Target, the bacterial antirestriction protein ArdR: MQFKKKIADEFRQNERPDLKGGVVVIFENEVSGWMNELRDPQHWEPGCVAIDENNKMWLAVGGNPYDGAMEWRKIPEARIARK

Starting nanobody, numbered sequentially along the chain: QVQLQESGGGLVQAGGSLRLSCAASGSIDDRYVMGWYRQAPGKEREFVAGIRWSGSTKYADSVKGRFTISRDNAKNTVYLQMNSLKPEDTAVYYCAVGRGWGLFSEGGTIAFNVYWGQGTQVTVSS

Structure prediction before any mutation:
């Protein structure tokens, strides 16, 4: 998961700084695409990870590689609530 | 590492039919989606039809009922049967092969692992 954050950051900074916000989609440590907002799990194969600018992550789960995933499942993150 | 060879384009009168073919060579497996896009002069490239290895299909609304996509998995070949052609169907048609349907989304989605053909011209005269 931490390695995928580095890949997403490098994509946003070096490859496509013109693409603001949204999510970077990664499969097996390669960028597979980008969406302006999280949607359409069926367009991506299970095992893809979507990462937004705040490093929130979702895993594409269910379905199969041939028909795509059934849903984006949020990956738990350590959260430090203050105030 | 995937190469695409399109064929079947040409000139046809309105109401006529054409069948496009696209043969893929290289490392193609059953996880790839195959399909067709088109681009008319002065317009953005748009999705036409796509088909998964399983035979599941998706069509643009503008071609539903007139176009039929099919594939021969043994030959890694996708076909587009175009019936009831209209002048508005005039465009360069591009074969596309990739993983997932990201290209088929509304604006705001970009997929990077897509292979494109060189395009074949379809011209429908009135």
């Amino acid at each position: 998961m931490q390695f995928k954050k580095k890949i997403a950051d490098e994509f946003r900074q070096n490859e496509r700084p013109d693409l603001k916000g949204g999510v970077v989609v990664i499969f097996e440590n390669e960028v597979s695409g980008w969406m302006n907002e999280l949607r359409d799990p069926q367009h991506w194969e299970p095992g893809c990870v979507a990462i937004d600018e705040n490093n929130k992550m979702w895993l594409a789960v269910g379905g199969n590689p041939y028909d795509g995933a059934m849903e984006w499942r949020k990956i738990p993150e350590a959260r430090i609530a203050r105030k | 590492q995937v190469q695409l060879q399109e064929s079947g384009g040409g000139l046809v009168q309105a109401g006529g039919s054409l069948r496009l073919s696209c043969a893929a060579s290289g490392s193609i497996d059953d996880r790839y989606v195959m399909g067709w896009y088109r681009q008319a002069p002065g317009k953005e490239r748009e999705f036409v039809a796509g088909i998964r290895w399983s035979g599941s299909t998706k069509y643009a609304d503008s071609v539903k009922g007139r176009f039929t996509i099919s594939r021969d998995n043994a030959k890694n070949t996708v076909y587009l049967q175009m019936n009831s052609l209209k002048p508005e169907d005039t465009a360069v048609y591009y074969c596309a092969v990739g993983r997932g349907w990201g290209l088929f989304s509304e604006g705001g989605t970009i997929a990077f692992n897509v292979y494109w053909g060189q395009g074949t011209q379809v011209t429908v005269s009135s």

All structures and effects on binding described here were estimated by a structure prediction model, and none was measured.

## Mutant 1: D30Y

D30Y, in CDR1, was predicted to be harmless. The binder's Asp30 had rested against target Tyr66, and the larger tyrosine reached Pro65 as well. However, binder Arg52 lost its packing against Tyr66, which may have offset any gain. The starting nanobody remained the working design.

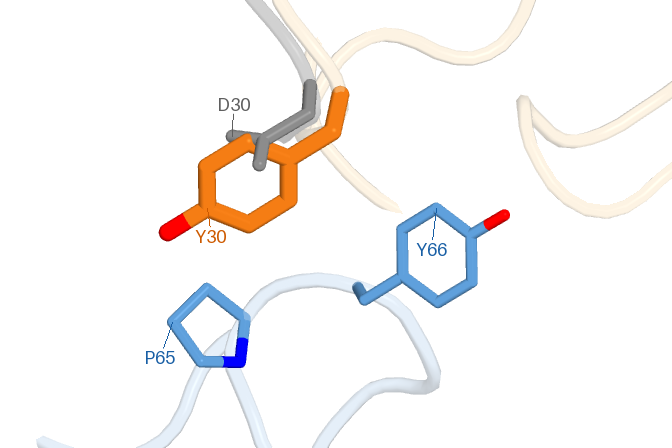
D30Y beside target Pro65 and Tyr66, with the old side chain in gray, the new one in orange and target residues in blue. Dashes in these pictures mark polar contacts in a single prediction; only those that persist from model to model count as bonds in the text.

## Mutant 2: R99K

With R99K in CDR3, predicted binding was unchanged. Arg99 had formed a salt bridge with target Glu45. Lysine paired with Glu28 instead, lay against Phe27 and hydrogen-bonded through the backbone to Ser32, while binder Asn113 gained a hydrogen bond to target Glu30. One acidic partner apparently substituted for another, and the change was not kept.

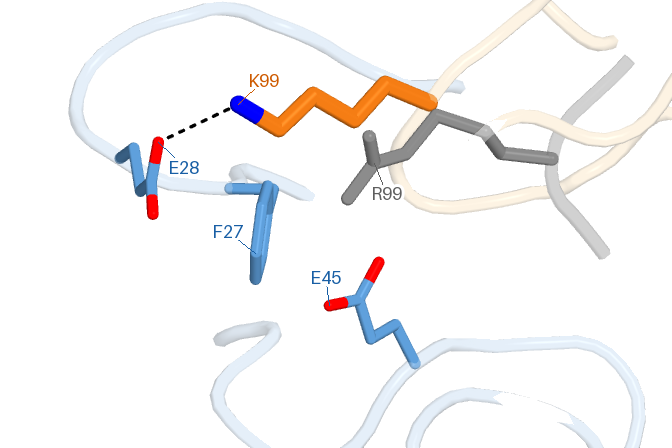
R99K with target Phe27, Glu28 and Glu45.

## Mutant 3: D30N

D30N left predicted affinity about the same and was set aside. Asparagine leaned on target Tyr66 just as aspartate had, suggesting that this contact did not need a negative charge.

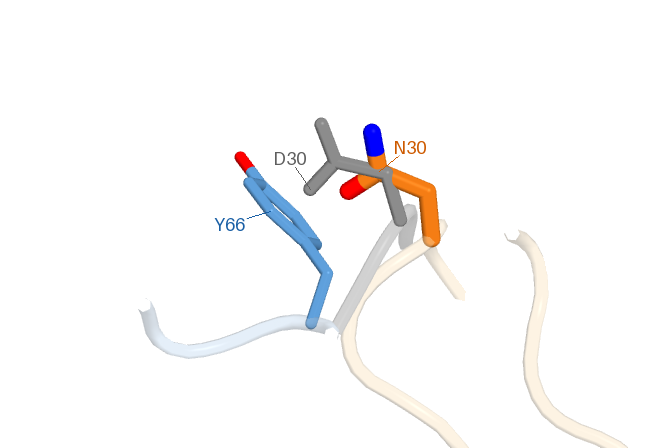
D30N next to target Tyr66.

## Mutant 4: I110L

The CDR3 change I110L was harmless in the prediction but was not adopted. Like isoleucine, leucine nestled against target Leu19 and Trp34 and kept the backbone hydrogen bond with Trp34. This hydrophobic patch seemed to accept either branching pattern.

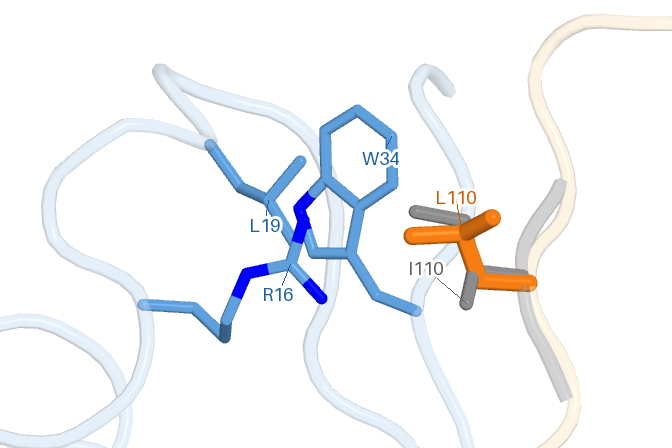
I110L with target Arg16, Leu19 and Trp34.

## Mutant 5: G100A

By the model, G100A in CDR3 was about as likely to bind as the working design. Gly100 had only grazed target His43, whereas the alanine methyl group met Trp44. There was evidently room for a side chain, but so small an addition brought no clear benefit, and glycine stayed.

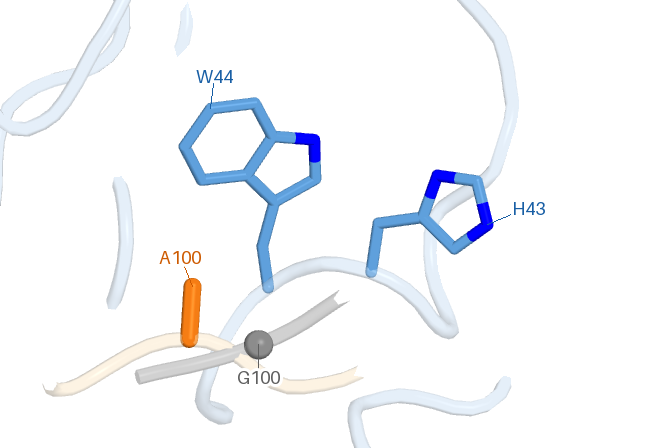
G100A near target His43 and Trp44.

## Mutant 6: F112R

Predicted binding was unchanged by F112R in CDR3. Phe112 had covered target Phe11, Val31, Ser32 and Gly33. Arginine kept only Val31 among these packing partners, but added a salt bridge with Glu15 and a hydrogen bond to the Val31 backbone. The main-chain bond with Ser32 survived. Polar contacts may have compensated for the lost aromatic packing, and the working design kept phenylalanine.

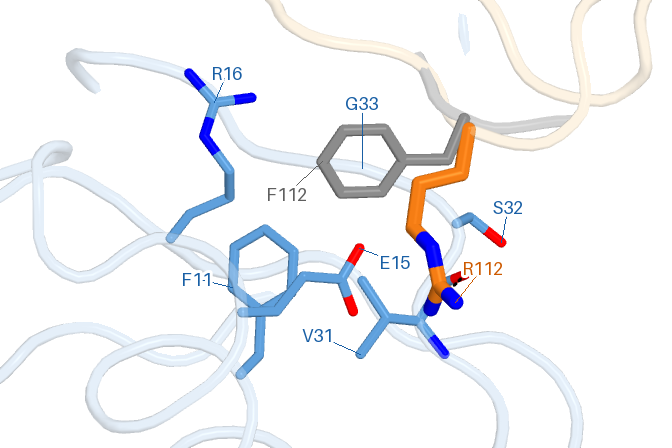
F112R among target Phe11, Glu15, Arg16, Val31, Ser32 and Gly33.

## Mutant 7: S105T

S105T, also in CDR3, made no appreciable difference to predicted affinity and was not retained. Serine had hydrogen-bonded to target Asp40, while threonine merely brushed His43. The lost bond therefore appeared to contribute little.

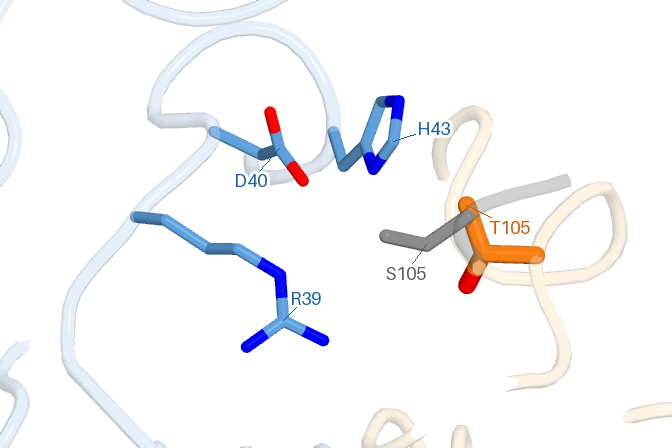
S105T with target Arg39, Asp40 and His43.

## Mutant 8: T109Y

T109Y was predicted to be harmful and was rejected. Thr109, in CDR3, had sat against target Met35 and hydrogen-bonded to Arg39. The mutant could not be placed on the target with confidence, so its contacts were uncertain. Flanking binder residues Gly108 and Ile110 had bonded to the target backbone, and a bulky ring plausibly did not fit so close an approach.

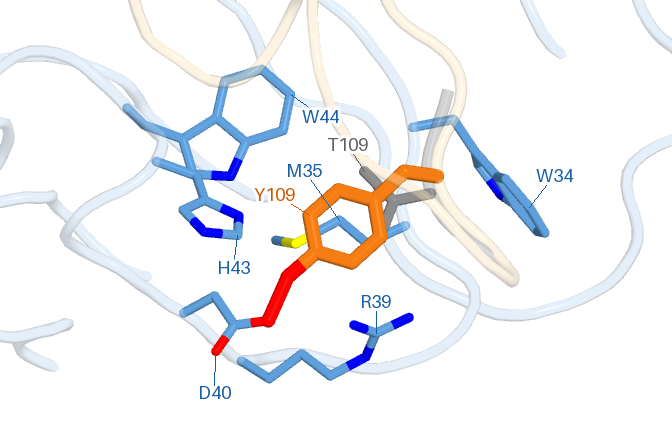
T109Y with target Trp34, Met35, Arg39, Asp40, His43 and Trp44.

## Mutant 9: S105Y

S105Y was predicted to be harmless, and the working design stayed as it was. Tyrosine gave up the serine's hydrogen bond to target Asp40 and found no lasting partner. As with threonine, the result suggested that little depended on this side chain.

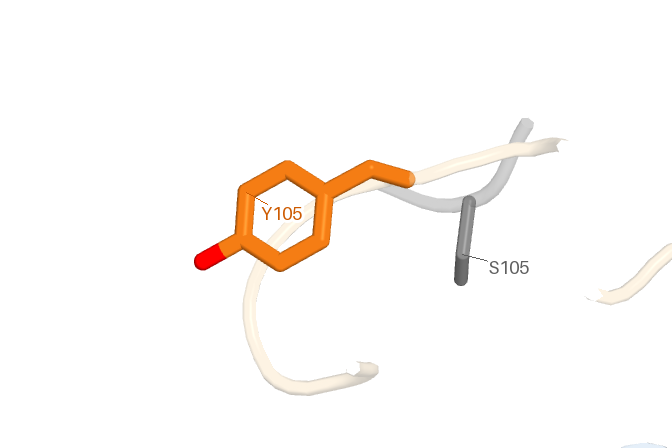
S105Y, with the old binder laid onto the new pose and no target residue close enough to draw.

## Mutant 10: G100H

Predicted affinity was higher with G100H, which became the working design. Where glycine had scarcely reached target His43, histidine hydrogen-bonded to Ser32 and fitted against Ser32, Trp44 and Glu45. A polar ring probably filled space that alanine had been too small to span.

Contacts in and near CDR2 also shifted and may have contributed. Binder Arg52 gained a salt bridge with target Asp67 while losing its packing against Tyr66, and binder Lys58 gained a hydrogen bond to target His43.

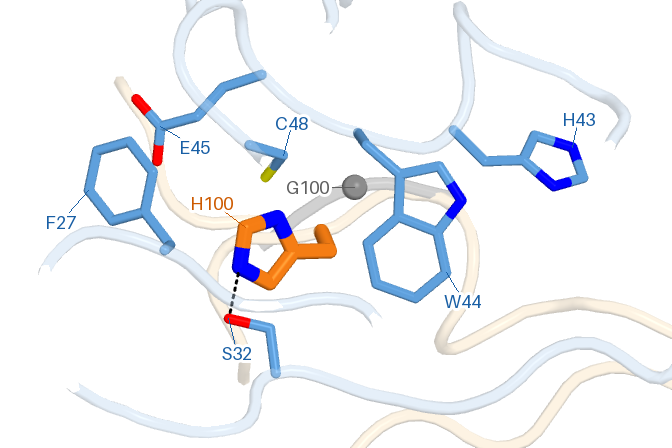
G100H with target Phe27, Ser32, His43, Trp44, Glu45 and Cys48.

## Mutant 11: R52Y

R52Y, in CDR2, reduced predicted binding and was discarded. Arginine had hydrogen-bonded to the backbone of target Gln42 and Asp67, and had both packed and formed a salt bridge with Asp67. Tyrosine instead lay against Pro65 and Tyr66 and bonded to the Pro65 backbone. Binder Arg31 also lost its contact with Tyr66, and Lys58 its bond to His43. A rigid, neutral ring seemed a poor substitute for a flexible, positive side chain beside this acidic loop.

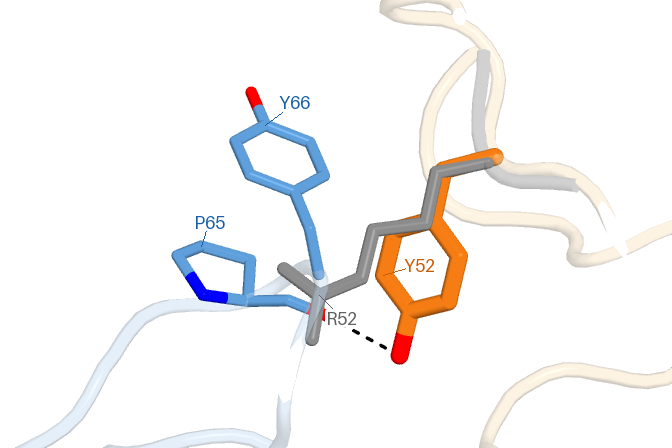
R52Y with target Pro65 and Tyr66, the old binder laid onto the new pose.

## Mutant 12: R31L

The model found R31L in CDR1 neither more nor less likely to bind, and it was not carried forward. Leucine touched target Pro65 and Tyr66 as arginine had, suggesting that a hydrocarbon surface was enough there. Binder Arg52 lost its hydrogen bond to the target Gln42 backbone without evident cost.

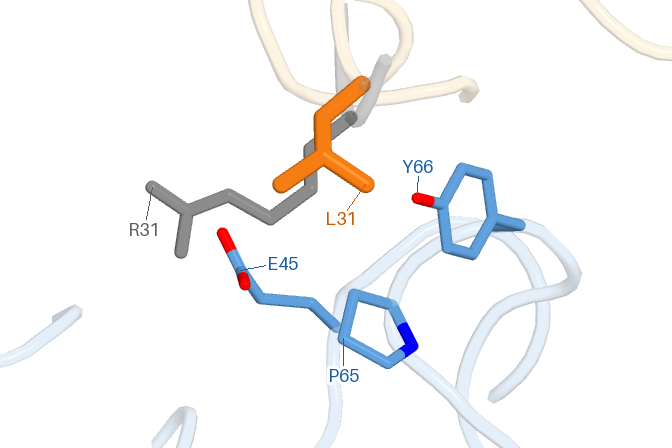
R31L near target Glu45, Pro65 and Tyr66.

## Mutant 13: H100Y

H100Y was predicted to be helpful and entered the working design. Tyrosine preserved the histidine's hydrogen bond to target Ser32 and its packing with Ser32 and Trp44. The Glu45 contact dropped away in this model, as did a hydrogen bond from binder Asn113 to the target Val31 backbone. The contacts alone did not explain the gain, although the larger ring may have filled the site more snugly.

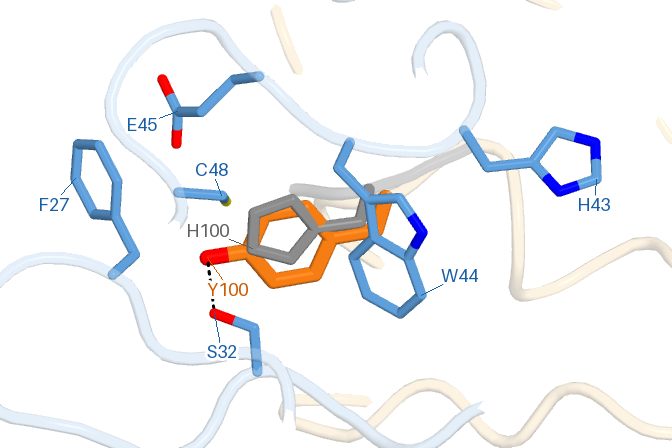
H100Y with target Phe27, Ser32, His43, Trp44, Glu45 and Cys48.

## Mutant 14: G102A

G102A in CDR3 improved predicted binding and was kept alongside Tyr100. Glycine had offered only a backbone hydrogen bond with target His43. Alanine retained that bond and set its methyl group against His43 and Trp44. The benefit probably came from covering these rings, and perhaps from a less flexible loop.

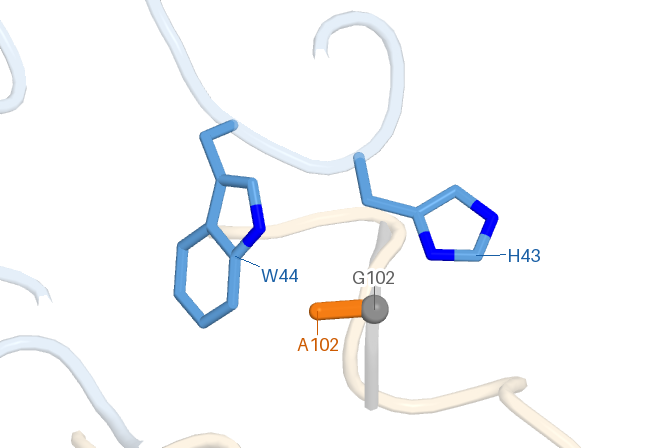
G102A beside target His43 and Trp44.

## Mutant 15: V33P

For V33P in CDR1, predicted affinity was essentially unchanged, and valine stayed. Neither side chain made persistent contact with the target, but other contacts rearranged. Binder Asp29 gained packing and a hydrogen bond with target Tyr66, and Lys58 came against His43. Meanwhile Asp30 left Tyr66, Arg31 left Pro65, and Arg52 lost its bond to the Tyr66 backbone. These shifts appeared to cancel out.

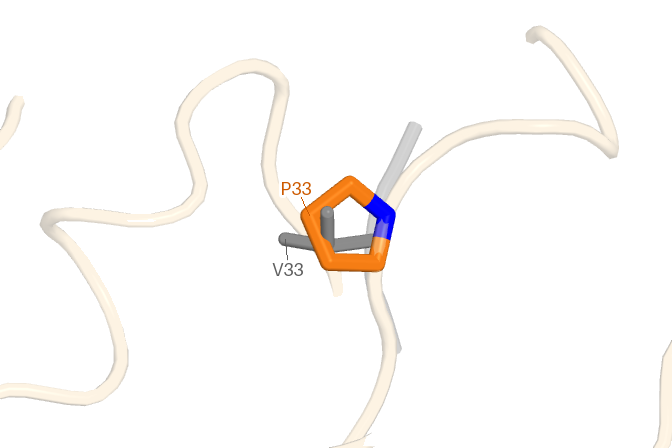
V33P, with no target residue close enough to draw.

## Mutant 16: R99H

The R99H mutant was far less likely to bind, by the model, and was rejected. Arg99 had lain against target Phe27 and formed a salt bridge with Glu45, whereas histidine held no stable contact. Since lysine had been tolerated in an earlier design, the site probably needed a long, positive side chain able to reach a glutamate. Histidine, shorter and mostly uncharged at neutral pH, offered neither feature.

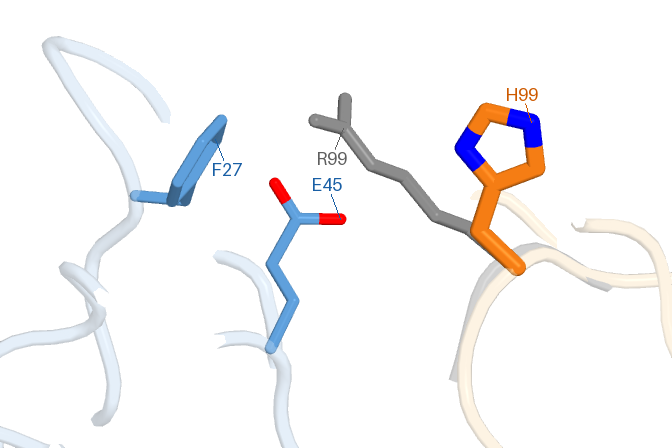
R99H with target Phe27 and Glu45.

## Mutant 17: R52K

R52K was predicted to be harmless but did not replace the working design. Arginine had hydrogen-bonded to the backbone of target Gln42, Tyr66 and Asp67 and rested against Asp67. Lysine kept only the Tyr66 bond. Given the poorer prediction for tyrosine, a flexible, positive side chain seemed to matter more than the full set of bonds.

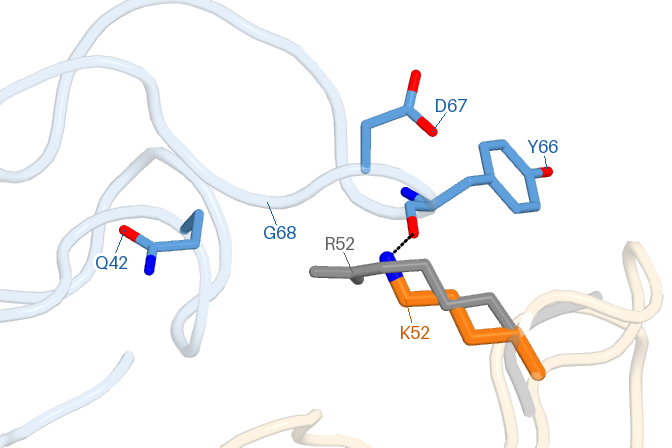
R52K with target Gln42, Tyr66, Asp67 and Gly68.

## Final design

The best design overall: QVQLQESGGGLVQAGGSLRLSCAASGSIDDRYVMGWYRQAPGKEREFVAGIRWSGSTKYADSVKGRFTISRDNAKNTVYLQMNSLKPEDTAVYYCAVGRYWALFSEGGTIAFNVYWGQGTQVTVSS

It differed from the start by G100Y, reached through histidine, and G102A. Its predicted binding was greatly improved, and its interface was modelled with confidence.

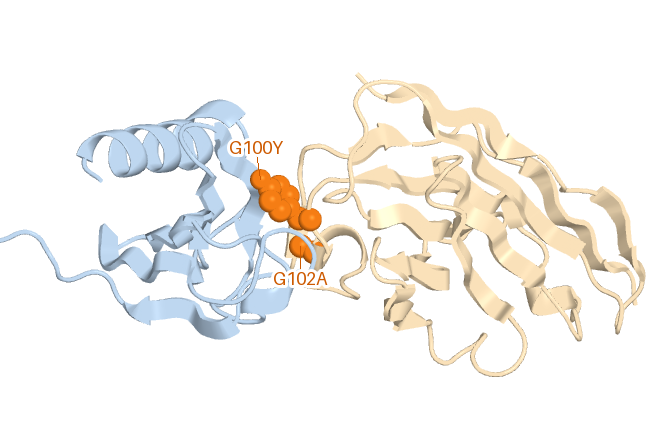
The whole final complex, with the target in pale blue, the binder in pale orange and side chains that differ from the start as orange spheres.

## What the predictions favored

CDR3 carried most of the modelled interface. Binder Gly108, Ile110 and Phe112 made backbone hydrogen bonds with target Asn36, Trp34 and Ser32, while Trp101 and Ala102 did so with His43. The gains came from replacing glycines near target Trp44. The predictions favored a hydrogen-bonding ring at binder position 100, with tyrosine ahead of histidine, and a small methyl group at 102. In the final model, Tyr100 lay against target Ser32, Trp44 and Glu45.

They also favored arginine or lysine at binder position 99, near target Glu45 and Glu28, and at 52, beside the loop bearing Tyr66 and Asp67. Position 110 accepted isoleucine or leucine against target Leu19 and Trp34, and 112 accepted either aromatic packing or a salt bridge. Positions 30, 31, 33 and 105 tolerated the changes tried without gaining from them. The predictions argued most strongly against histidine at 99, and also against tyrosine at 52 or in place of the compact, hydrogen-bonding Thr109.